# Binder mutations at the surface of a *Hymenobacter* STAS/SEC14 domain-containing protein

## The target surface

The binder covers a largely hydrophobic surface on a STAS/SEC14 domain-containing protein from *Hymenobacter*. Helices and strands of the target both contribute to it, and loops with polar and charged groups line its edges.

Target sequence: MLFPVIDSLVAQADAELRLLRFQWALLSEDHTRPAFMRGLALLAEHQATRVLVDFTGMPPTSVTEEIWLAQHWVPGILRQACLLQAAMVFDNEYDLHNWAKMKNLLGPSHLRSFQFQFFDDVVAALHWLTDSDAAVQRLQAEWKSGWRTTEAPPG

Starting binder, 69 residues: DDDEDDFIDRVAVVFLVMLFFRSFRRSGGDLDFLREARDDPGDLDLSPDQRALYRELMSPLYRAAARRR

Here is the predicted structure of the unmutated complex.
């Protein structure tokens, strides 16, 4: 099921997988902080065990807003009681050397109650979260169908 | 537990640096962005370990900005 969280951020929920996916939609006007706080409430409401946050396509934001996201939203996601896996997707604009350095500085994931991973590809992240080609195909088909509607001209 | 909190704190810093680097690149290397980001990100209450991580990850961004100048 697809629904807007803010004008430019869309959520996909799947109850059987207990999965929530957040991704930018390039819609107008946002109320960024309340909408991100709504995203946290959605994780609790759906008792999500799997979360994907796709930052590809995110518009440039102010330094102040980026700090707020790091301080509040990211820890809020990672502290969800039901969380087992979290994937964050960024464009490969930060080279592979920096990715390897970041992974090394985060330390070993096996010492956590949940697993966390960076990806540069949504499909790879979905495969990691679901371990099911059929689930990935279903989620992507739903996503593509919903975007046709949101891409229609106004009026 | 303390290990998970330390991990989450490190992820928050990595995430912040990734957003700053992305914003810097999308701005065409705008030095105004770096002025706003500063060496210490202002309102963040970073622990000493978080500050050390922030500086290490931001170093490539600062070097790229210096080369454009």
């Amino acid at each position: 099921m697809l629904f807007p969280v803010i004008d430019s951020l869309v959520a996909q929920a799947d109850a059987e997988l207990r999965l929530l996916r957040f991704q930018w939609a390039l819609l107008s006007e946002d109320h960024t902080r309340p909408a991100f706080m709504r995203g946290l409430a959605l994780l609790a409401e759906h008792q999500a065990t799997r979360v994907l946050v796709d930052f590809t396509g995110m518009p440039p934001t102010s330094v102040t807003e980026e700090i707020w996201l790091a301080q509040h939203w990211v820890p809020g996601i990672l502290r969800q009681a039901c969380l087992l896996q979290a994937a964050m997707v960024f464009d490969n604009e930060y080279d592979l050397h920096n990715w390897a350095k970041m992974k090394n500085l985060l330390g070993p994931s096996h010492l956590r109650s949940f697993q966390f991973q960076f990806f540069d590809d949504v499909v790879a992240a979905l495969h990691w979260l679901t371990d099911s080609d059929a689930a990935v195909q279903r989620l992507q088909a739903e996503w593509k169908s919903g975007w046709r509607t949101t891409e229609a001209p106004p009026g | 537990d303390d290990d998970e909190d330390d991990f989450i704190d490190r992820v928050a810093v990595v995430f912040l640096v990734m957003l700053f680097f992305r914003s810097f690149r999308r701005s065409g290397g705008d030095l105004d962005f770096l002025r706003e980001a500063r060496d210490d990100p202002g309102d963040l209450d970073l622990s000493p370990d978080q500050r050390a991580l922030y500086r290490e990850l931001m170093s490539p961004l600062y070097r790229a900005a210096a080369r454009r100048r």

Helix 1 of the binder makes most of the contacts, running from the target's R112 and S113, across V74, M88 and F90, to V63 and E66. Helix 2 touches target V63, the following loop reaches I67 and Q71, and helix 3 meets K101 and L105.

All structures are models, and every gain, loss or tie in binding is computed rather than measured. Each trial mutates the parent sequence, meaning the best design up to that point, which is initially the starting binder.

## The middle of helix 1 and the flanking helices

Trial 1 combines R22E in helix 1 with E36M in helix 2, and predicted affinity is lower. Binder R22 hydrogen-bonds to the backbone of target F55 and M58, whereas E22 only grazes F90 and D91. Position 36 touches target V63 with either side chain. Glutamate cannot donate hydrogen bonds as arginine does, which plausibly contributes, although the two mutations are not separated.

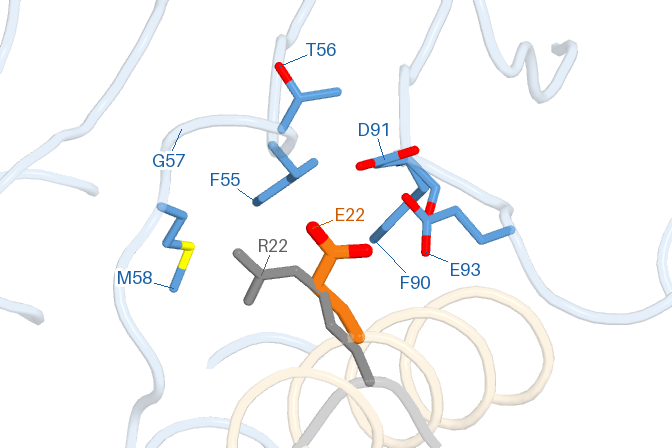
R22E near target F55, M58, F90 and D91, with the old side chain gray, the new one orange and target residues blue. Throughout, dashed lines are the polar contacts of just the one model drawn; the text goes by what most predictions agree on, which may be fewer bonds.

Trial 2, M18I in helix 1 with L57F in helix 3, comes out behind in the prediction. Binder I18 retains the methionine's contacts with target F90, W99 and M102 and adds F118, while F57 adds M102 to the leucine's contact with L105. Elsewhere, binder L19 loses target F90. The new shapes may disturb neighbouring packing, so extra contacts need not mean a better fit.

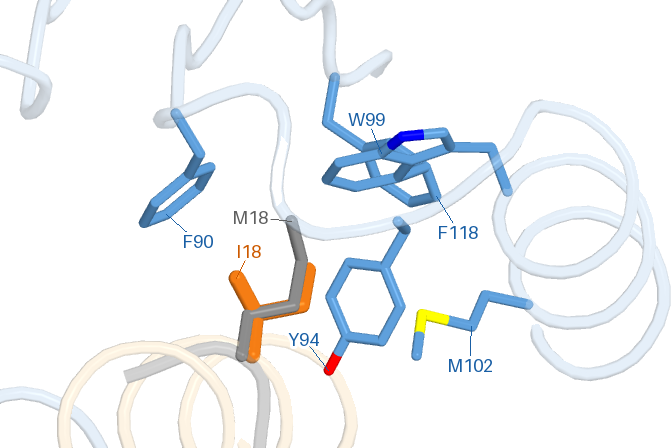
M18I among target F90, W99, M102 and F118.

In trial 3, M18K leaves predicted binding essentially unchanged, and the parent sequence stays. The lysine keeps target F90 and M102 and exchanges W99 for F118. Its long, flexible hydrocarbon stem can probably stand in for methionine despite the charged tip.

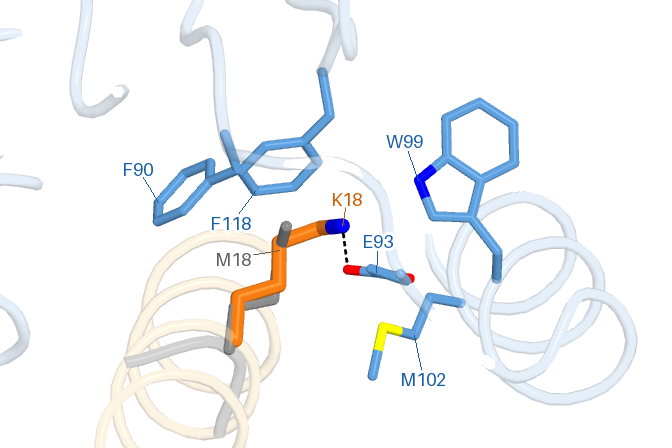
M18K beside target F90, W99, M102 and F118.

## Around target L105 and the hydrophobic centre

Trial 4 introduces R10L in helix 1, and the design ranks far lower. Binder R10 hydrogen-bonds to the backbone of target L105 and rests against L106. Leucine has no polar tip to offer that backbone, which may matter, but the variant cannot be placed reliably on the target, so its contacts are unknown.

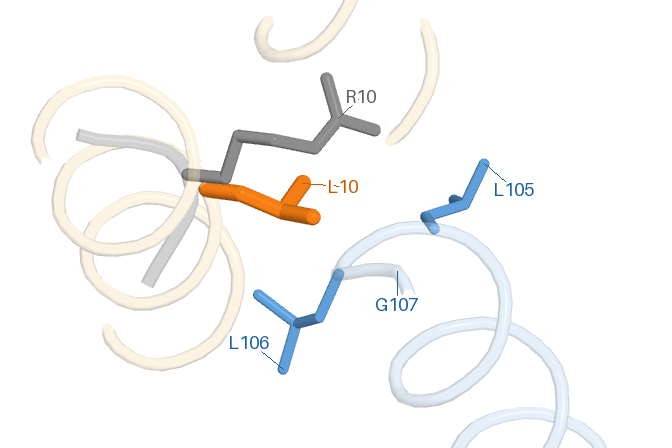
R10L, laid onto the parent's pose, near target L105 and L106.

With L57W in trial 5, the modelled interface deteriorates. The helix 3 leucine touches target L105, and tryptophan extends to K101 and M102 as well. Far away, binder E4 loses its hydrogen bond to the backbone of target S113. The large ring may alter how the whole binder sits, a reading that also fits the trial containing L57F.

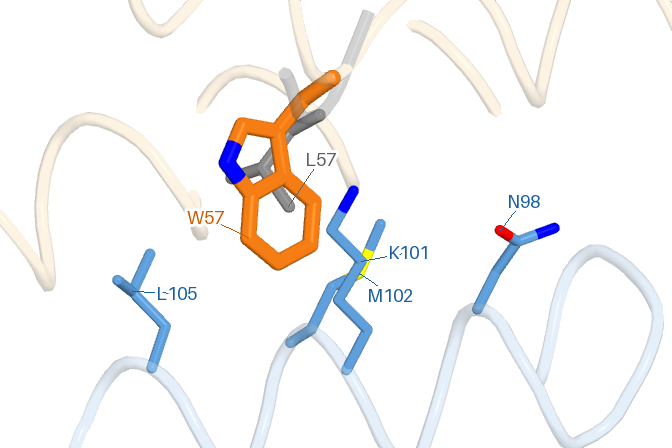
L57W against target K101, M102 and L105.

Trial 6 pairs E4D with F15Y, both in helix 1, and predicted binding is weaker. The shorter D4 gives up the glutamate's hydrogen bonds to target S113 and only brushes L111 and R112. Binder Y15 occupies the same pocket as phenylalanine, formed by target F55, L69, A70, V74, M88 and F90, but brings a hydroxyl into nonpolar surroundings. Either change could be responsible.

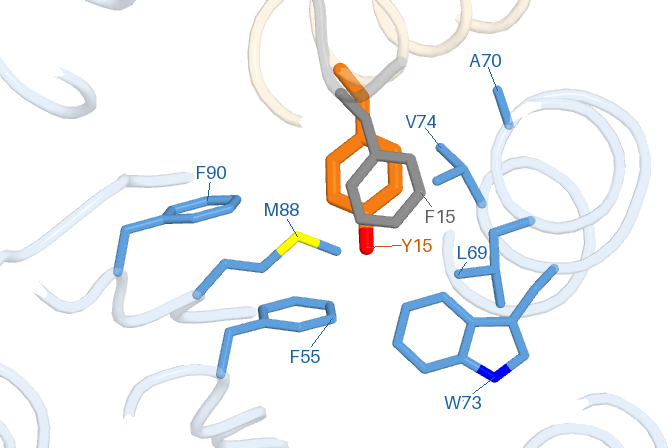
F15Y among target F55, L69, A70, V74, M88 and F90.

In trial 7, L16P and F21W together rank lower. Binder L16 lies against target E66, I67 and A70, of which proline retains only A70. Binder W21 keeps the phenylalanine's contact with target Y94 and adds N98 and M102. Proline lacks the backbone NH that a helix needs, so strain in helix 1 may outweigh anything the larger ring contributes.

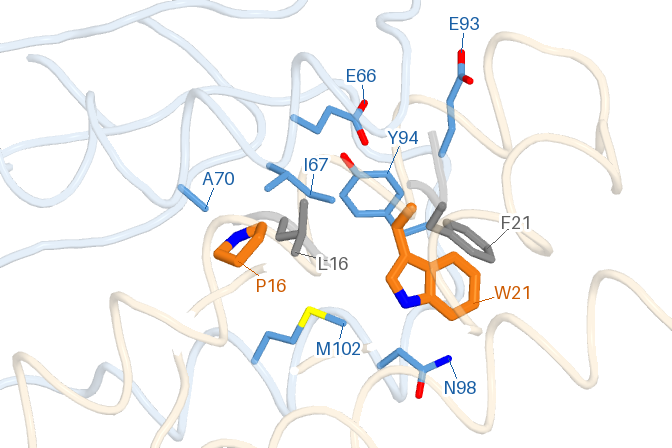
L16P and F21W with target E66, I67, A70, Y94, N98 and M102.

Trial 8 makes the helix 3 mutation E56I, and predicted affinity is much lower. Binder E56 lies against target K101, whereas isoleucine finds no lasting partner. The binder also shifts on the target, and its E4 loses the hydrogen bonds to S113. An acidic side chain beside the lysine may help to hold the original orientation.

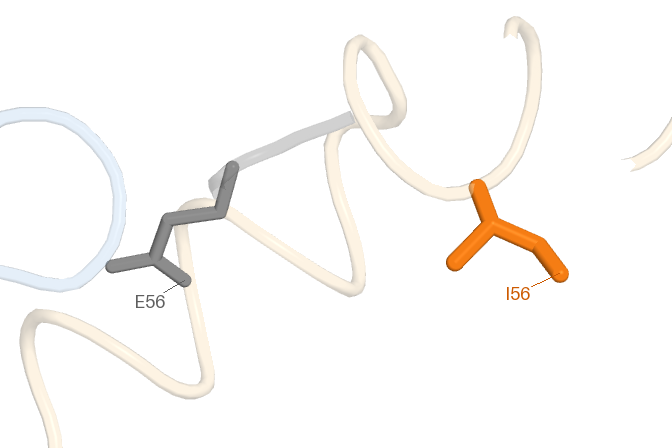
E56I, with the old binder laid onto the new pose and no target residue close enough to be drawn.

R10F and V11F, combined in trial 9, come out far behind in the prediction. Binder F10 has no persistent target contact, so the arginine's hydrogen bond to L105 is gone. Binder V11 touches target L78, L106 and F116, while F11 exchanges L106 for V74 and M88. The ring at 11 may crowd helix 1, but a large loss also occurs when R10 alone is replaced by leucine.

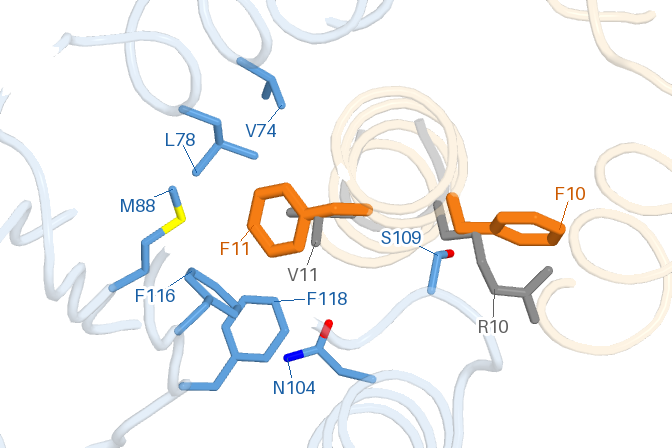
R10F and V11F with target V74, L78, M88, F116 and F118.

For L53F in trial 10, predicted binding is weaker. This helix 3 position touches only target L105 before and after, so the ring gains no new partner. Binder E4 and E36 lose contact with target R112 and V63, respectively, but these distant changes do not clearly explain the result.

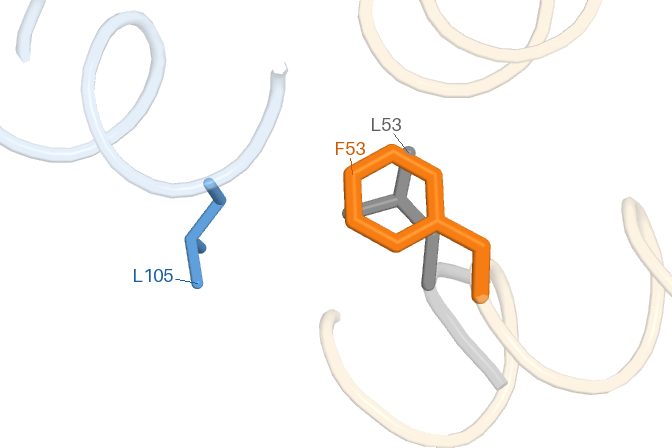
L53F beside target L105.

## Along helix 1 and the loop beside target Q71

Trial 11 introduces L19P with R22V, and the design ranks far lower. In the parent sequence, L19 lies against target E66 and F90, and R22 binds the backbone of F55 and M58. No dependable placement emerges for the variant. Proline probably disrupts helix 1, and valine cannot reproduce the arginine's hydrogen bonds, but their shares of the loss are unknown.

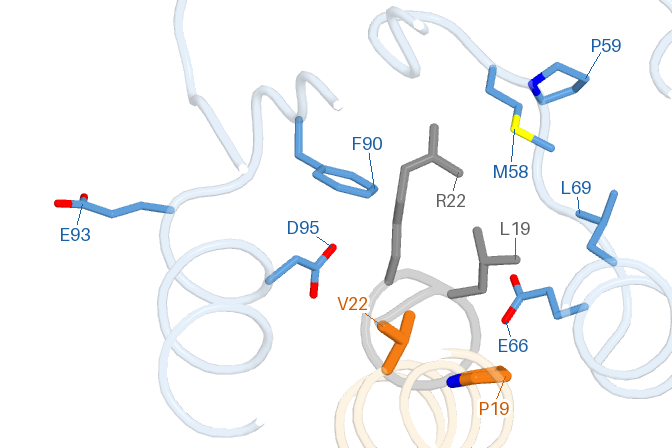
L19P and R22V near target M58, E66, L69 and F90.

Trial 12 tests L44E in the loop after helix 2, and predicted affinity is much lower. Binder L44 covers target I67 and Q71, while the variant's position on the target is too uncertain to assign contacts. A carboxylate is likely a poor substitute for leucine against the nonpolar I67.

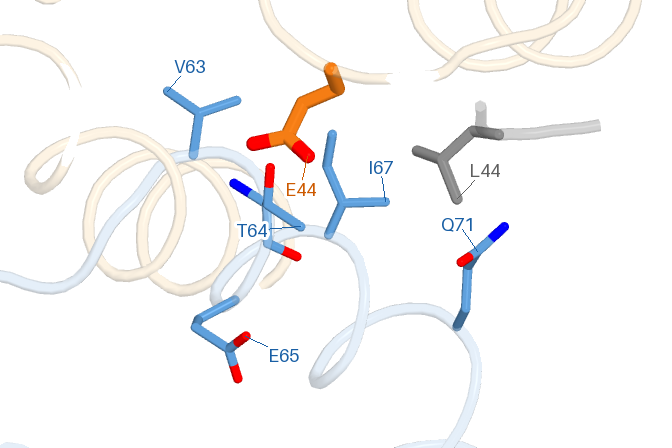
L44E, laid onto the parent's pose, near target I67 and Q71.

The modelled interface deteriorates with D5H and R10Y in trial 13. Binder D5 forms a salt bridge with target R79, which histidine does not replace. Binder Y10 preserves the hydrogen bond to the backbone of target L105 and touches both L105 and L106. That retained bond may explain why the loss is smaller than with leucine or phenylalanine at 10, although the accompanying mutations differ.

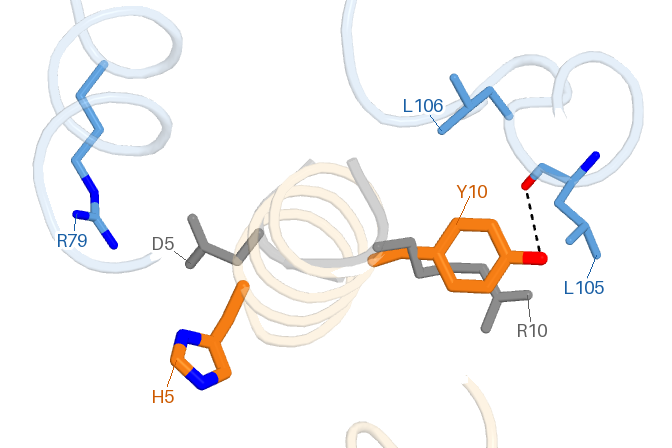
D5H and R10Y with target R79, L105 and L106.

Trial 14, F7W with R10M, comes out far behind in the prediction and yields no trustworthy model of the complex. In the parent sequence, F7 fits among target L106, R112, F114 and F116. Tryptophan may be too large there, but methionine also removes the hydrogen-bonding tip of binder R10, so neither mutation can be singled out.

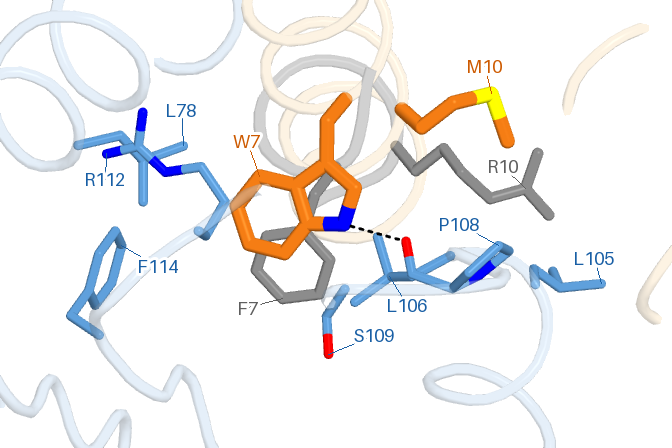
F7W and R10M near target L105, L106, R112 and F114.

In trial 15, F15L and R22A give weaker predicted binding. From the pocket that binder F15 fills, leucine reaches only target V74 and F90. Alanine at 22 loses the backbone hydrogen bonds to target F55 and M58 and makes no stable contact. Both shortened side chains probably contribute, one through poorer packing and the other through lost polar contacts.

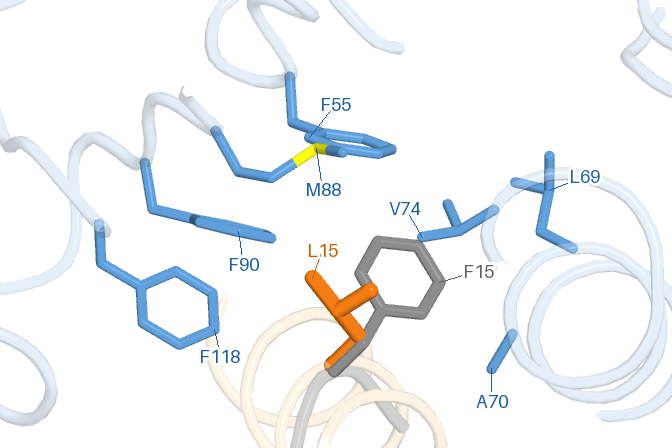
F15L among target F55, L69, A70, V74, M88 and F90.

## The edges near target E66 and Q71, and the patch at F116

Trial 16 makes the helix 1 mutation S23R, and predicted affinity is higher. Binder S23 hydrogen-bonds to target E66. Arginine forms a salt bridge with that glutamate, hydrogen-bonds to the backbone of T61 and lies against V63. Its length and positive charge appear to suit an edge that offers acidic, backbone and nonpolar groups together. This variant becomes the parent sequence.

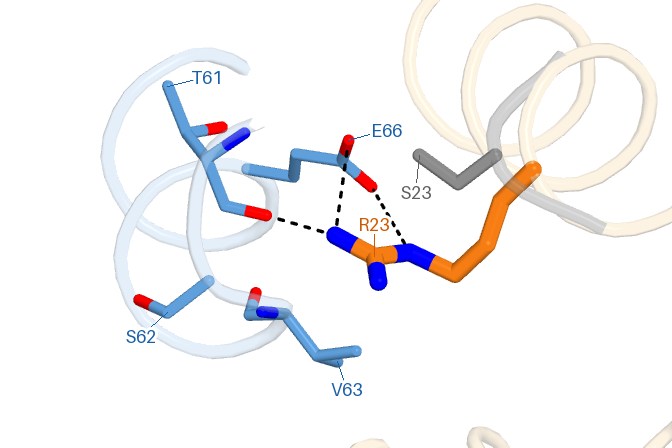
S23R with target T61, S62, V63 and E66.

Trial 17 adds V11A and L46F, and the modelled interface improves. In helix 1, alanine keeps target F116 but gives up the valine's contacts with L78 and L106. In the loop, L46 has no regular target partner, whereas F46 rests against Q71. Binder F15, L19 and R22 also gain target W73, L69 and F90, respectively. Either closer seating of the helix or the new loop contact could account for the gain, and both mutations are carried forward.

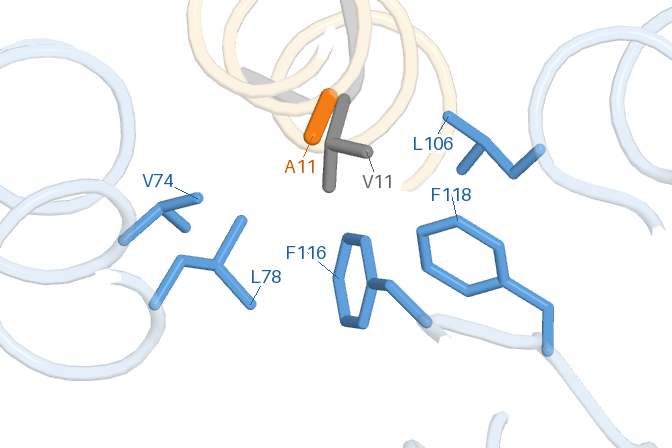
V11A near target V74, L78, L106 and F116.

Trial 18 applies A11V, and the design ranks about level with the parent sequence, which keeps its alanine. Valine regains target L78 and L106, while the contacts just acquired by binder F15, L19 and R22 disappear. Alanine and valine therefore seem interchangeable here. This points to L46F as the main source of the preceding gain, perhaps because its ring covers the side chain of target Q71.

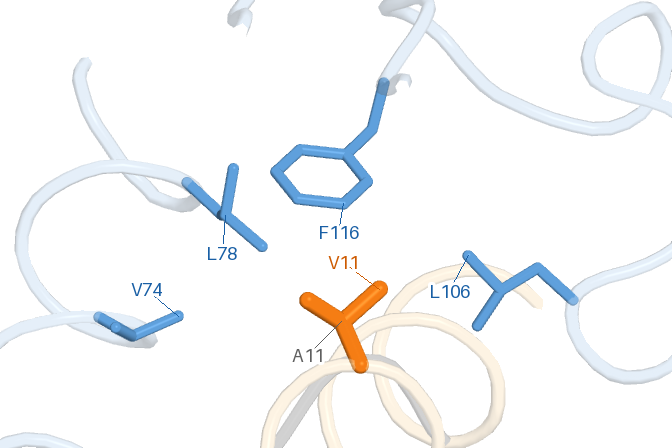
A11V near target V74, L78, L106 and F116.

## The resulting complex

The best design is that of trial 17, carrying V11A, S23R and L46F. It ranks far higher than the starting binder, and its interface is predicted with confidence.

Final sequence: DDDEDDFIDRAAVVFLVMLFFRRFRRSGGDLDFLREARDDPGDLDFSPDQRALYRELMSPLYRAAARRR

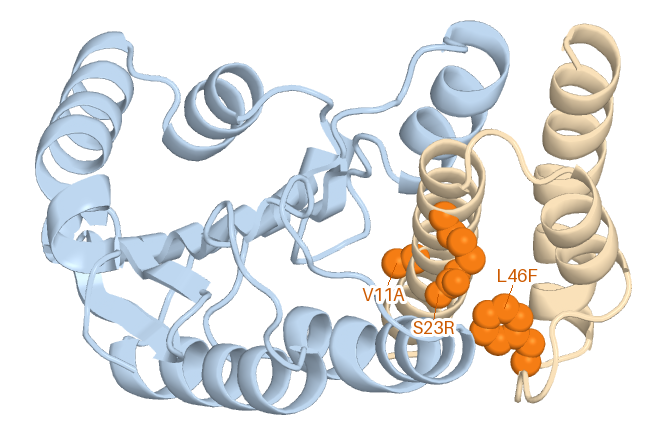
The whole final complex, with the target pale blue, the binder pale orange and the side chains that differ from the start as orange spheres.

## What the predictions favor on this target

The predictions favor an unbroken helix with a hydrophobic face. Binder F15 fills the pocket around target V74, M88 and F90, supported by F7, I8, V14, L16 and L19. Position 11 accepts alanine or valine, and position 18 accepts methionine or lysine.

At the edges, the favored side chains are long and polar: binder R22 for the backbone of target F55 and M58, R23 for E66 and the nearby backbone, and E56, which forms a salt bridge with K101 in the final model. Binder E4 and D5 pair with target S113 and R79, although neither is tested alone. Arginine is also preferred at 10, but the reason is uncertain, since in the final model it lacks the L105 hydrogen bond and sits near the like charge of target R112. The binder loop does best with hydrophobic L44 against target I67 and aromatic F46 against Q71.

The predictions disfavor a carboxylate at 44, nonpolar replacements at 10 and 56, and aromatic rings in place of leucine at 53 and 57. Prolines in helix 1, larger rings at 7 and 11, and replacements of F15 or R22 also look best avoided, though that evidence comes only from paired mutations.